The target is a YARHG domain-containing protein from a Gammaproteobacteria bacterium.

Target sequence: MNIPISVSECEQIGRFHYLLASGHYNGDGQMTAVEKKEFFIDARHWFERAYVYGGSDFSRRYTKICEEHIAELNKKCRPAPALYAVQTNA

Starting antibody Fv, numbered sequentially along each chain: VH: EVQLVESGGGLVQPGKSLKLSCEASGFSFIYYNMHWVRQAPGRGLESVAYINLGGSDIKYADAVKGRFTVSRDNAKNLLFLQMNILKSEDTAMYYCARLRPSSSYWGQGTMVTVSS VL: DIQMTQSPSSLPASLGDRVTINCQASQDIYGFLNWYQQKPGKAPKLLIYYTNYLADGVPSRFSGSGSGRDSSFTISSLESEDIGSYYCQQSYSSPYTFGPGTKLEIK

Here is the predicted structure of the unmutated complex.
Amino acid sequence: MNIPISVSECEQIGRFHYLLASGHYNGDGQMTAVEKKEFFIDARHWFERAYVYGGSDFSRRYTKICEEHIAELNKKCRPAPALYAVQTNA
Amino acid sequence: EVQLVESGGGLVQPGKSLKLSCEASGFSFIYYNMHWVRQAPGRGLESVAYINLGGSDIKYADAVKGRFTVSRDNAKNLLFLQMNILKSEDTAMYYCARLRPSSSYWGQGTMVTVSS
Amino acid sequence: DIQMTQSPSSLPASLGDRVTINCQASQDIYGFLNWYQQKPGKAPKLLIYYTNYLADGVPSRFSGSGSGRDSSFTISSLESEDIGSYYCQQSYSSPYTFGPGTKLEIK
Repeated sequence: MNIPISVSECEQIGRFHYLLASGHYNGDGQMTAVEKKEFFIDARHWFERAYVYGGSDFSRRYTKICEEHIAELNKKCRPAPALYAVQTNA
Repeated sequence: EVQLVESGGGLVQPGKSLKLSCEASGFSFIYYNMHWVRQAPGRGLESVAYINLGGSDIKYADAVKGRFTVSRDNAKNLLFLQMNILKSEDTAMYYCARLRPSSSYWGQGTMVTVSS
Repeated sequence: DIQMTQSPSSLPASLGDRVTINCQASQDIYGFLNWYQQKPGKAPKLLIYYTNYLADGVPSRFSGSGSGRDSSFTISSLESEDIGSYYCQQSYSSPYTFGPGTKLEIK
């Protein structure tokens, strides 16, 4: 059964992913730059949905903040196209 | 690198049980929701079970509700699928998957054949 | 659960053709739509996520588009290595569900 997700729920999901990517939750593992990028991409899309769906100014700002983080992480991740997301090496 | 290795498949008779395991490595398992996805021979992909990172949110396909139980052991980086009351239509390759909207990692699968 | 449909179920095509596969969800999925390629005997491989973003290392001949419930996947010029099955998958609501697949064959 699919439950409709409100603007507020979209925003909370975005915040969760953002905080994960930012290192706010102290687990045993540290995320790699690639893992952080994945979570910022997901955070961005949830915030974008909250903004587009409900006009949230908070989500609009955080969409842009996530984009900045992604751009910065792309600079750090660029040298190795044969990475874990695409298995091209042997 | 991310690795997911399934085990526990095999040939079983209808009505019997089988437990699949998935060992995860190369990533921080506790941060990821995990999925079991199956594919019957010559057929498409079917989501079987979902379990969130903390184990508090669990979903099943209608065809397996009440018969299958997904669980995880975050300390050991293990995902499980307990399959009870197996039927011939459960015959499939079973994949352990780490699925996110922007990324996807799959094991090689373990084959389960339910036949008399 | 969100039901996914996909057309065509089988698609014979010639090398160099432009190939399009369509996908529809039973409700709005707000761009949370992925496309996978699966080769025989292999696990699925993510090609496109969030409707139109290419996964790392995926050739630019692959593209996606869509809005609301409707999405499409395009190969601009078919190559022999593109043979396989293609699945759309919604990533909006758990459990993530898949379309029934499209078998792409060289003709």

Every structure and effect described here comes from prediction, and none from a binding experiment.

Problem: What happens when heavy Y32N puts a small amide in place of an aromatic ring in CDR-H1?

Solution: The variant outperforms the starting design in silico and becomes the parent. Heavy Tyr32 hydrogen-bonds to target Glu35 and rests against target Phe39, whereas Asn only grazes Phe39. The antibody settles differently, however, and new hydrogen bonds join heavy Ser28 to target Glu35 and heavy Tyr105 to target Glu38. The benefit probably comes from this repositioning rather than from the Asn's own contacts.

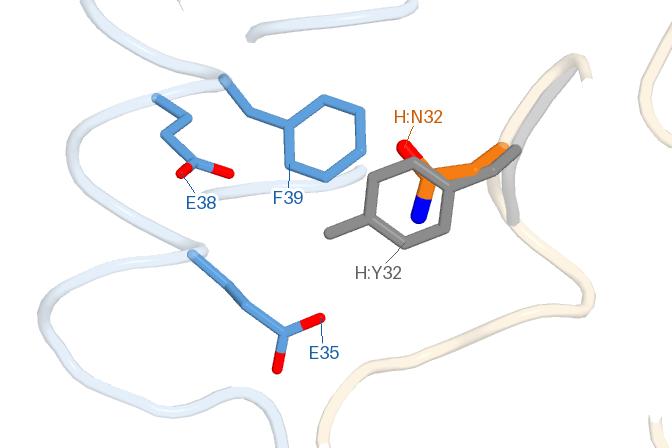
Heavy Y32N beside target Glu35, Glu38 and Phe39, with the old side chain gray, the new one orange and target residues blue. The close-ups each come from a single predicted structure, whose polar contacts are dashed; the text counts only contacts that most of the models share.

Problem: In CDR-L2, how does light Y50H, a change to a smaller ring, compare with the parent?

Solution: It ranks far lower and is dropped. Light Tyr50 lies against Ile41, Asp42 and His45 on a target helix and hydrogen-bonds to Asp42. With His, the complex cannot be modelled reliably. A shorter, more polar ring may be unable to cover that surface while reaching the carboxylate.

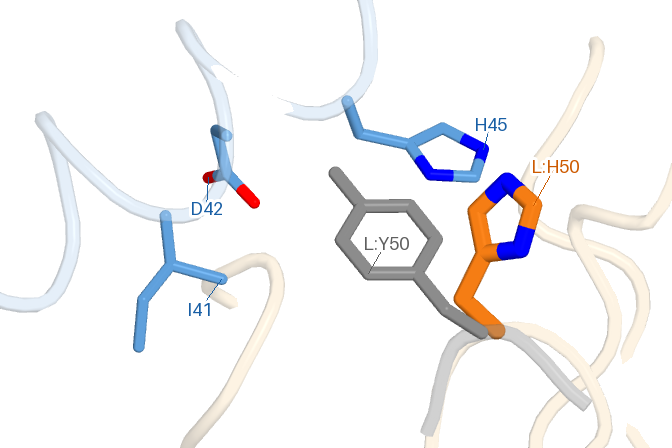
Light Y50H, overlaid on the parent's pose, with target Ile41, Asp42 and His45.

Problem: What about light Y50S, which offers a hydroxyl without a ring?

Solution: Computed binding goes down sharply, so light Tyr50 stays. No dependable structure emerges here either. Ser is presumably too short to put its hydroxyl where Tyr does, and it has little surface to offer target Ile41 and His45.

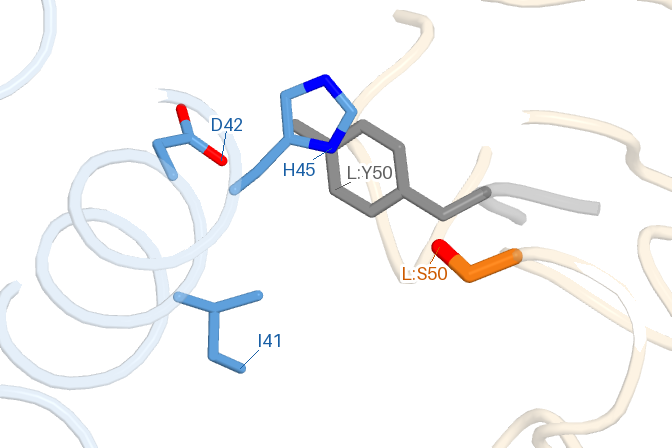
Light Y50S with target Ile41, Asp42 and His45.

Problem: What does heavy R100N do by removing a positive charge from CDR-H3?

Solution: The variant is predicted to bind more weakly and is set aside. Heavy Arg100 forms a salt bridge with target Asp42, hydrogen-bonds to target His17 and lies along target Phe39. The short, neutral Asn merely brushes Asp42. A new hydrogen bond from light Tyr92 to the backbone of target Ile5 apparently cannot compensate.

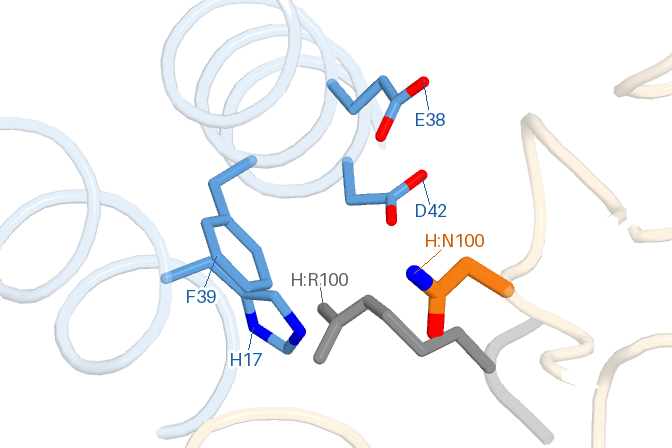
Heavy R100N with target His17, Glu38, Phe39 and Asp42.

Problem: How does light Y30T, a smaller side chain in CDR-L1, fare?

Solution: It ranks about level with the parent, which is retained. Light Tyr30 leans on target Tyr53, and its backbone hydrogen-bonds to target Arg49. Thr makes only glancing contact with these residues and target His45. The ring therefore seems to contribute little in this parent.

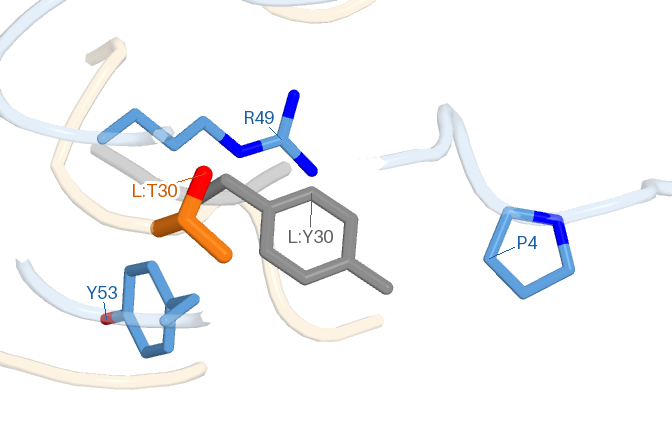
Light Y30T with target Pro4, Arg49 and Tyr53.

Problem: What follows when heavy P101E brings an acid into CDR-H3?

Solution: The variant underperforms in silico and is not kept. Heavy Pro101 sits against target Asp42. Glu keeps that contact, adds a backbone hydrogen bond to it and reaches target His45. As the antibody moves, heavy Tyr31 also meets target Phe39, and light Tyr49 meets His45. But heavy Arg100 loses its hydrogen bond to target His17, and heavy Ser103 and Tyr105 lose interactions with target Glu38. Local gains seem to be outweighed by disruption along the loop.

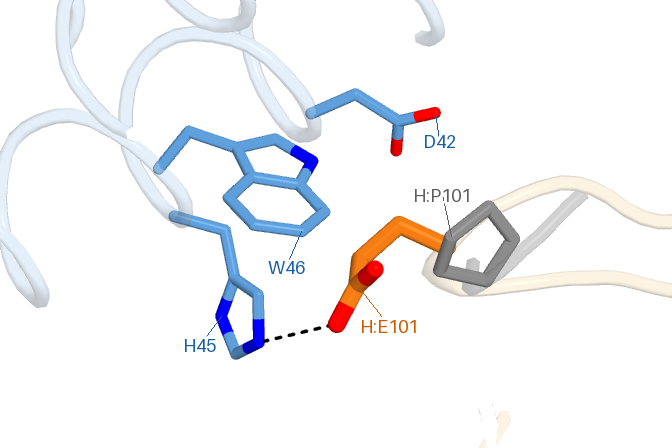
Heavy P101E with target Asp42, His45 and Trp46.

Problem: What is the effect of an aromatic side chain in CDR-H3, through heavy R100Y?

Solution: This variant ranks far below the parent and is discarded. Its placement on the target is too uncertain to read contacts from. Like Asn, Tyr cannot form a salt bridge with target Asp42, and its rigid ring may also fit poorly where the flexible Arg runs past target Phe39.

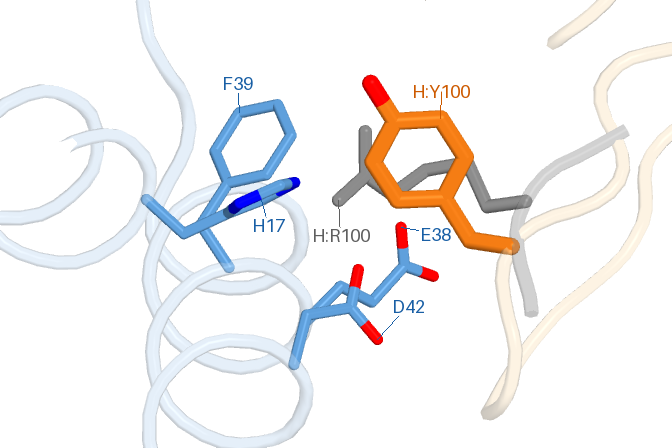
Heavy R100Y with target His17, Glu38, Phe39 and Asp42.

Problem: How do heavy N32A, heavy R100L and light Y96L behave together?

Solution: Computed binding drops steeply, and none is adopted. The variant yields no trustworthy complex. In the parent, heavy Asn32 hardly meets the target, and light Tyr96 in CDR-L3 has no consistent contact. Losing the charge and hydrogen bonding of heavy Arg100 is thus the likeliest cause, though the other substitutions could matter too.

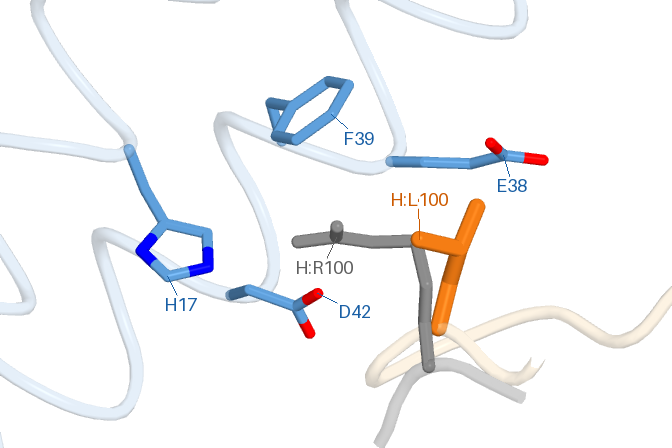
Heavy R100L, superimposed on the parent's pose, with target His17, Glu38, Phe39 and Asp42.

Problem: What if heavy P101R adds a positive charge to CDR-H3?

Solution: It ranks lower, and heavy Pro101 remains. Arg contacts target Trp46 instead of target Asp42. The hydrogen bond from heavy Arg100 to target His17 disappears again, while light Tyr30 leaves target Tyr53 and light Tyr50 leaves target Ile41. Since both charges do worse here, the compact, rigid Pro may serve to hold the loop in shape.

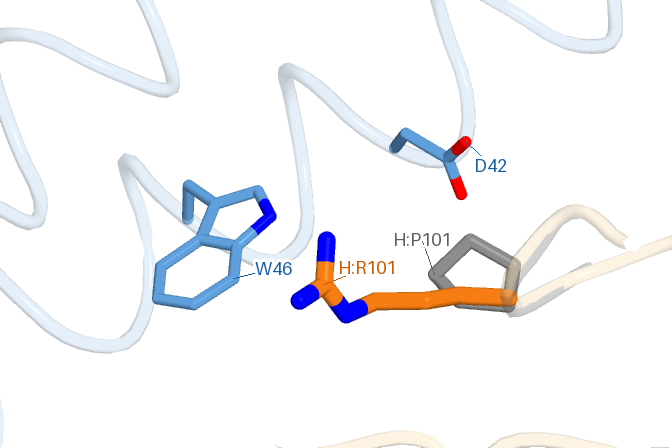
Heavy P101R with target Asp42 and Trp46.

Problem: What comes of heavy S28M, a longer, nonpolar side chain in CDR-H1?

Solution: The variant is predicted to bind more tightly and takes over as parent. Heavy Ser28 hydrogen-bonds to target Glu35 through both side chain and backbone. Met keeps the backbone bond and extends to Gln30 in a target loop. In the adjusted pose, heavy Ser102 and light Tyr92 gain hydrogen bonds to the backbones of target Glu38 and Ile5, respectively, while light Tyr53 parts from target Arg44. The added packing and the readjustment plausibly outweigh the lost hydroxyl.

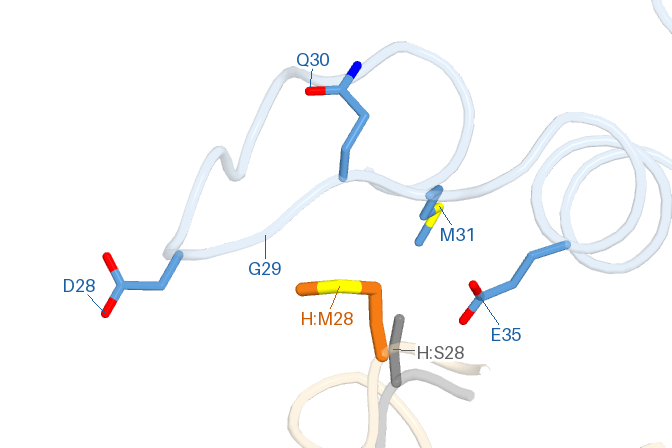
Heavy S28M with target Asp28, Gly29, Gln30, Met31 and Glu35.

Problem: What is the combined effect of heavy F27Y and Y31S in CDR-H1 and heavy Y105F in CDR-H3?

Solution: Computed binding goes down, leaving the parent in place. Heavy Phe27 rests on target Glu35, which Tyr only skims. Heavy Tyr31 covers target Leu20 and Met31 and hydrogen-bonds to the backbone of target Tyr25, whereas Ser makes only faint contacts. Heavy Phe105 lacks the hydroxyl that bonds to target Glu38. The antibody also moves, bringing heavy Met28 to target Asn26 and light Phe32 to target Arg49, but breaking the bond from light Tyr92 to target Ile5. Every substituted site loses contact, so no single substitution can be blamed.

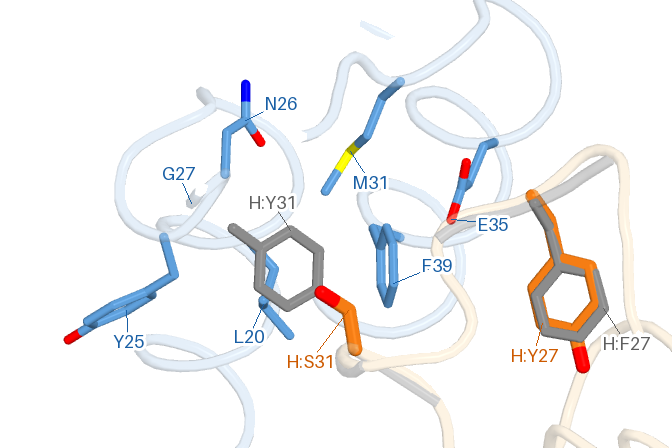
Heavy Y31S and F27Y with target Leu20, Tyr25, Asn26, Gly27, Met31, Glu35 and Phe39.

Problem: How does a variant with heavy L53F in CDR-H2, heavy S102G in CDR-H3 and light F32P in CDR-L1 compare?

Solution: It underperforms badly in silico and is not carried forward. The prediction settles on no credible arrangement. In the parent, heavy Leu53 touches target Phe16, heavy Ser102 contacts target Ile41 and hydrogen-bonds to target Asp42 and the Glu38 backbone, and light Phe32 lies against target His45 and Trp46. Phe might crowd the first site, Gly removes a hydroxyl, and Pro might distort its loop, but these effects cannot be separated.

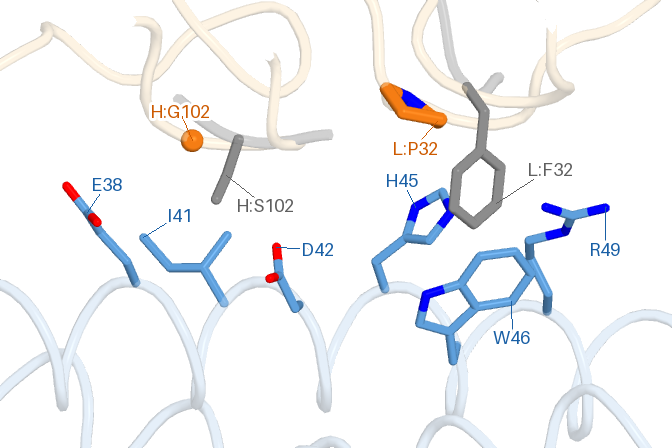
Heavy S102G and light F32P with target Glu38, Ile41, Asp42, His45, Trp46 and Arg49.

Problem: What does a branched hydrophobic residue do in CDR-L2, as in light Y50I?

Solution: Weaker binding is predicted, and the parent stands. Ile still touches target His45, but gives up the contact with target Ile41 and the hydrogen bond to target Asp42. Taken with His and Ser, this suggests that the site favors Tyr's combination of a broad ring and a far-reaching hydroxyl.

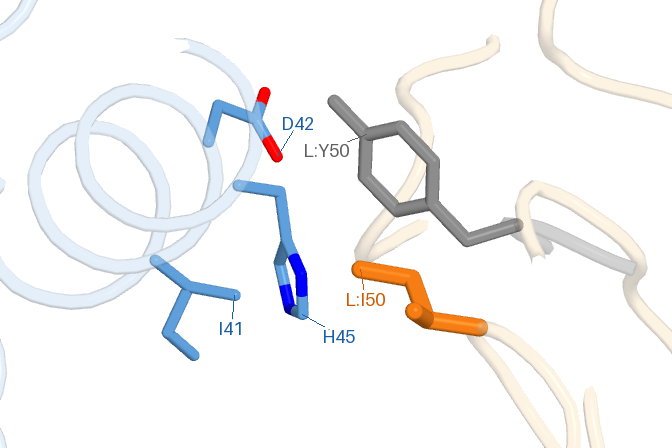
Light Y50I with target Ile41, Asp42 and His45.

Problem: What happens when light F32D trades a ring for an acid in CDR-L1?

Solution: Computed binding is essentially unchanged, so light Phe32 is kept. Asp gives up target Trp46, but hydrogen-bonds to target His45 and forms a salt bridge with target Arg49. Among other adjustments, heavy Ser103 gains a hydrogen bond to target Glu38, while heavy Ser102 loses backbone-mediated bonds to target Glu38 and Asp42. Gains and losses appear to cancel.

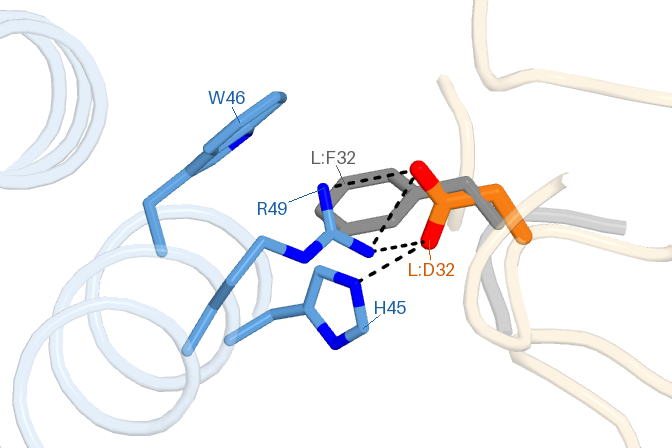
Light F32D with target His45, Trp46 and Arg49.

Problem: What results from combining heavy Y31N in CDR-H1, heavy R98K in CDR-H3 and light Y92F in CDR-L3?

Solution: The variant ranks higher, and all three substitutions are kept. Heavy Asn31 retains target Leu20, exchanges target Met31 and Tyr25 for Phe39 and Asn26, and hydrogen-bonds to Asn26. Heavy Lys98 preserves the salt bridge with target Glu38. Light Phe92 loses the hydrogen bond to the target Ile5 backbone, but stays against target Ile5 and Trp46 and adds Ile3. Light Tyr30 now bonds to that backbone instead, and heavy Ser103 and Tyr105 engage target Glu38 more fully, although some light-chain packing against target His45 and Arg49 is lost. The improvement can be credited only to the set.

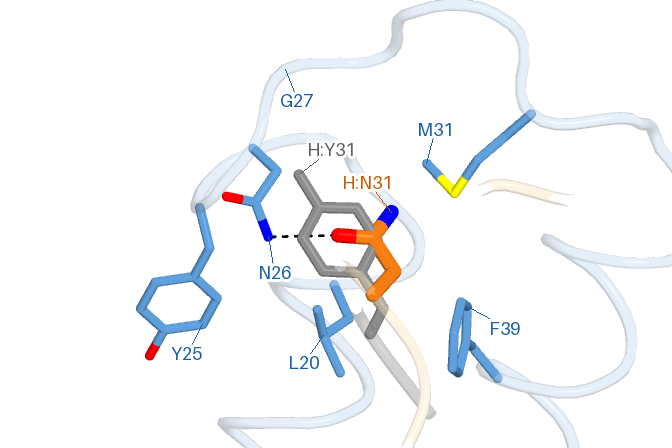
Heavy Y31N with target Leu20, Tyr25, Asn26, Gly27, Met31 and Phe39.

This variant is the best overall. It carries heavy S28M, Y31N, Y32N and R98K with light Y92F, ranks far above the starting design and has a confidently predicted interface.

Final sequence: VH: EVQLVESGGGLVQPGKSLKLSCEASGFMFINNNMHWVRQAPGRGLESVAYINLGGSDIKYADAVKGRFTVSRDNAKNLLFLQMNILKSEDTAMYYCAKLRPSSSYWGQGTMVTVSS VL: DIQMTQSPSSLPASLGDRVTINCQASQDIYGFLNWYQQKPGKAPKLLIYYTNYLADGVPSRFSGSGSGRDSSFTISSLESEDIGSYYCQQSFSSPYTFGPGTKLEIK

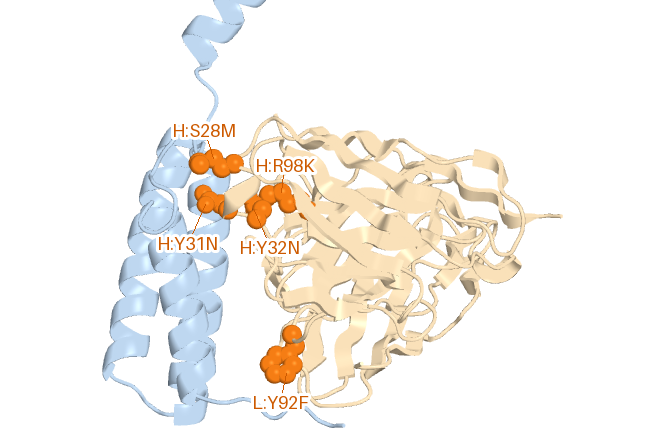
The whole final complex, with the target pale blue, the antibody pale orange and side chains that differ from the start as orange spheres.

The predictions favor a binder built around the target's acidic helix. Target Asp42 is best served by a long, positive Arg at heavy 100 and a Tyr at light 50, with heavy Pro101 and Ser102 alongside. Target Glu38 takes a positive partner at heavy 98 and hydroxyls from heavy Ser103 and Tyr105.

Around this core, the favored design sets a long nonpolar side chain at heavy 28 against target Gly29 to Met31, small amides at heavy 31 and 32, and an aromatic ring at light 92 against target Ile3, Ile5 and Trp46. There appears to be more freedom at light 30, which tolerates Thr, and light 32, which accepts either Phe or Asp.

The changes to avoid, by these predictions, are removing the charge at heavy 100, replacing light Tyr50 with a smaller residue, and exchanging heavy Pro101 for a long, charged side chain.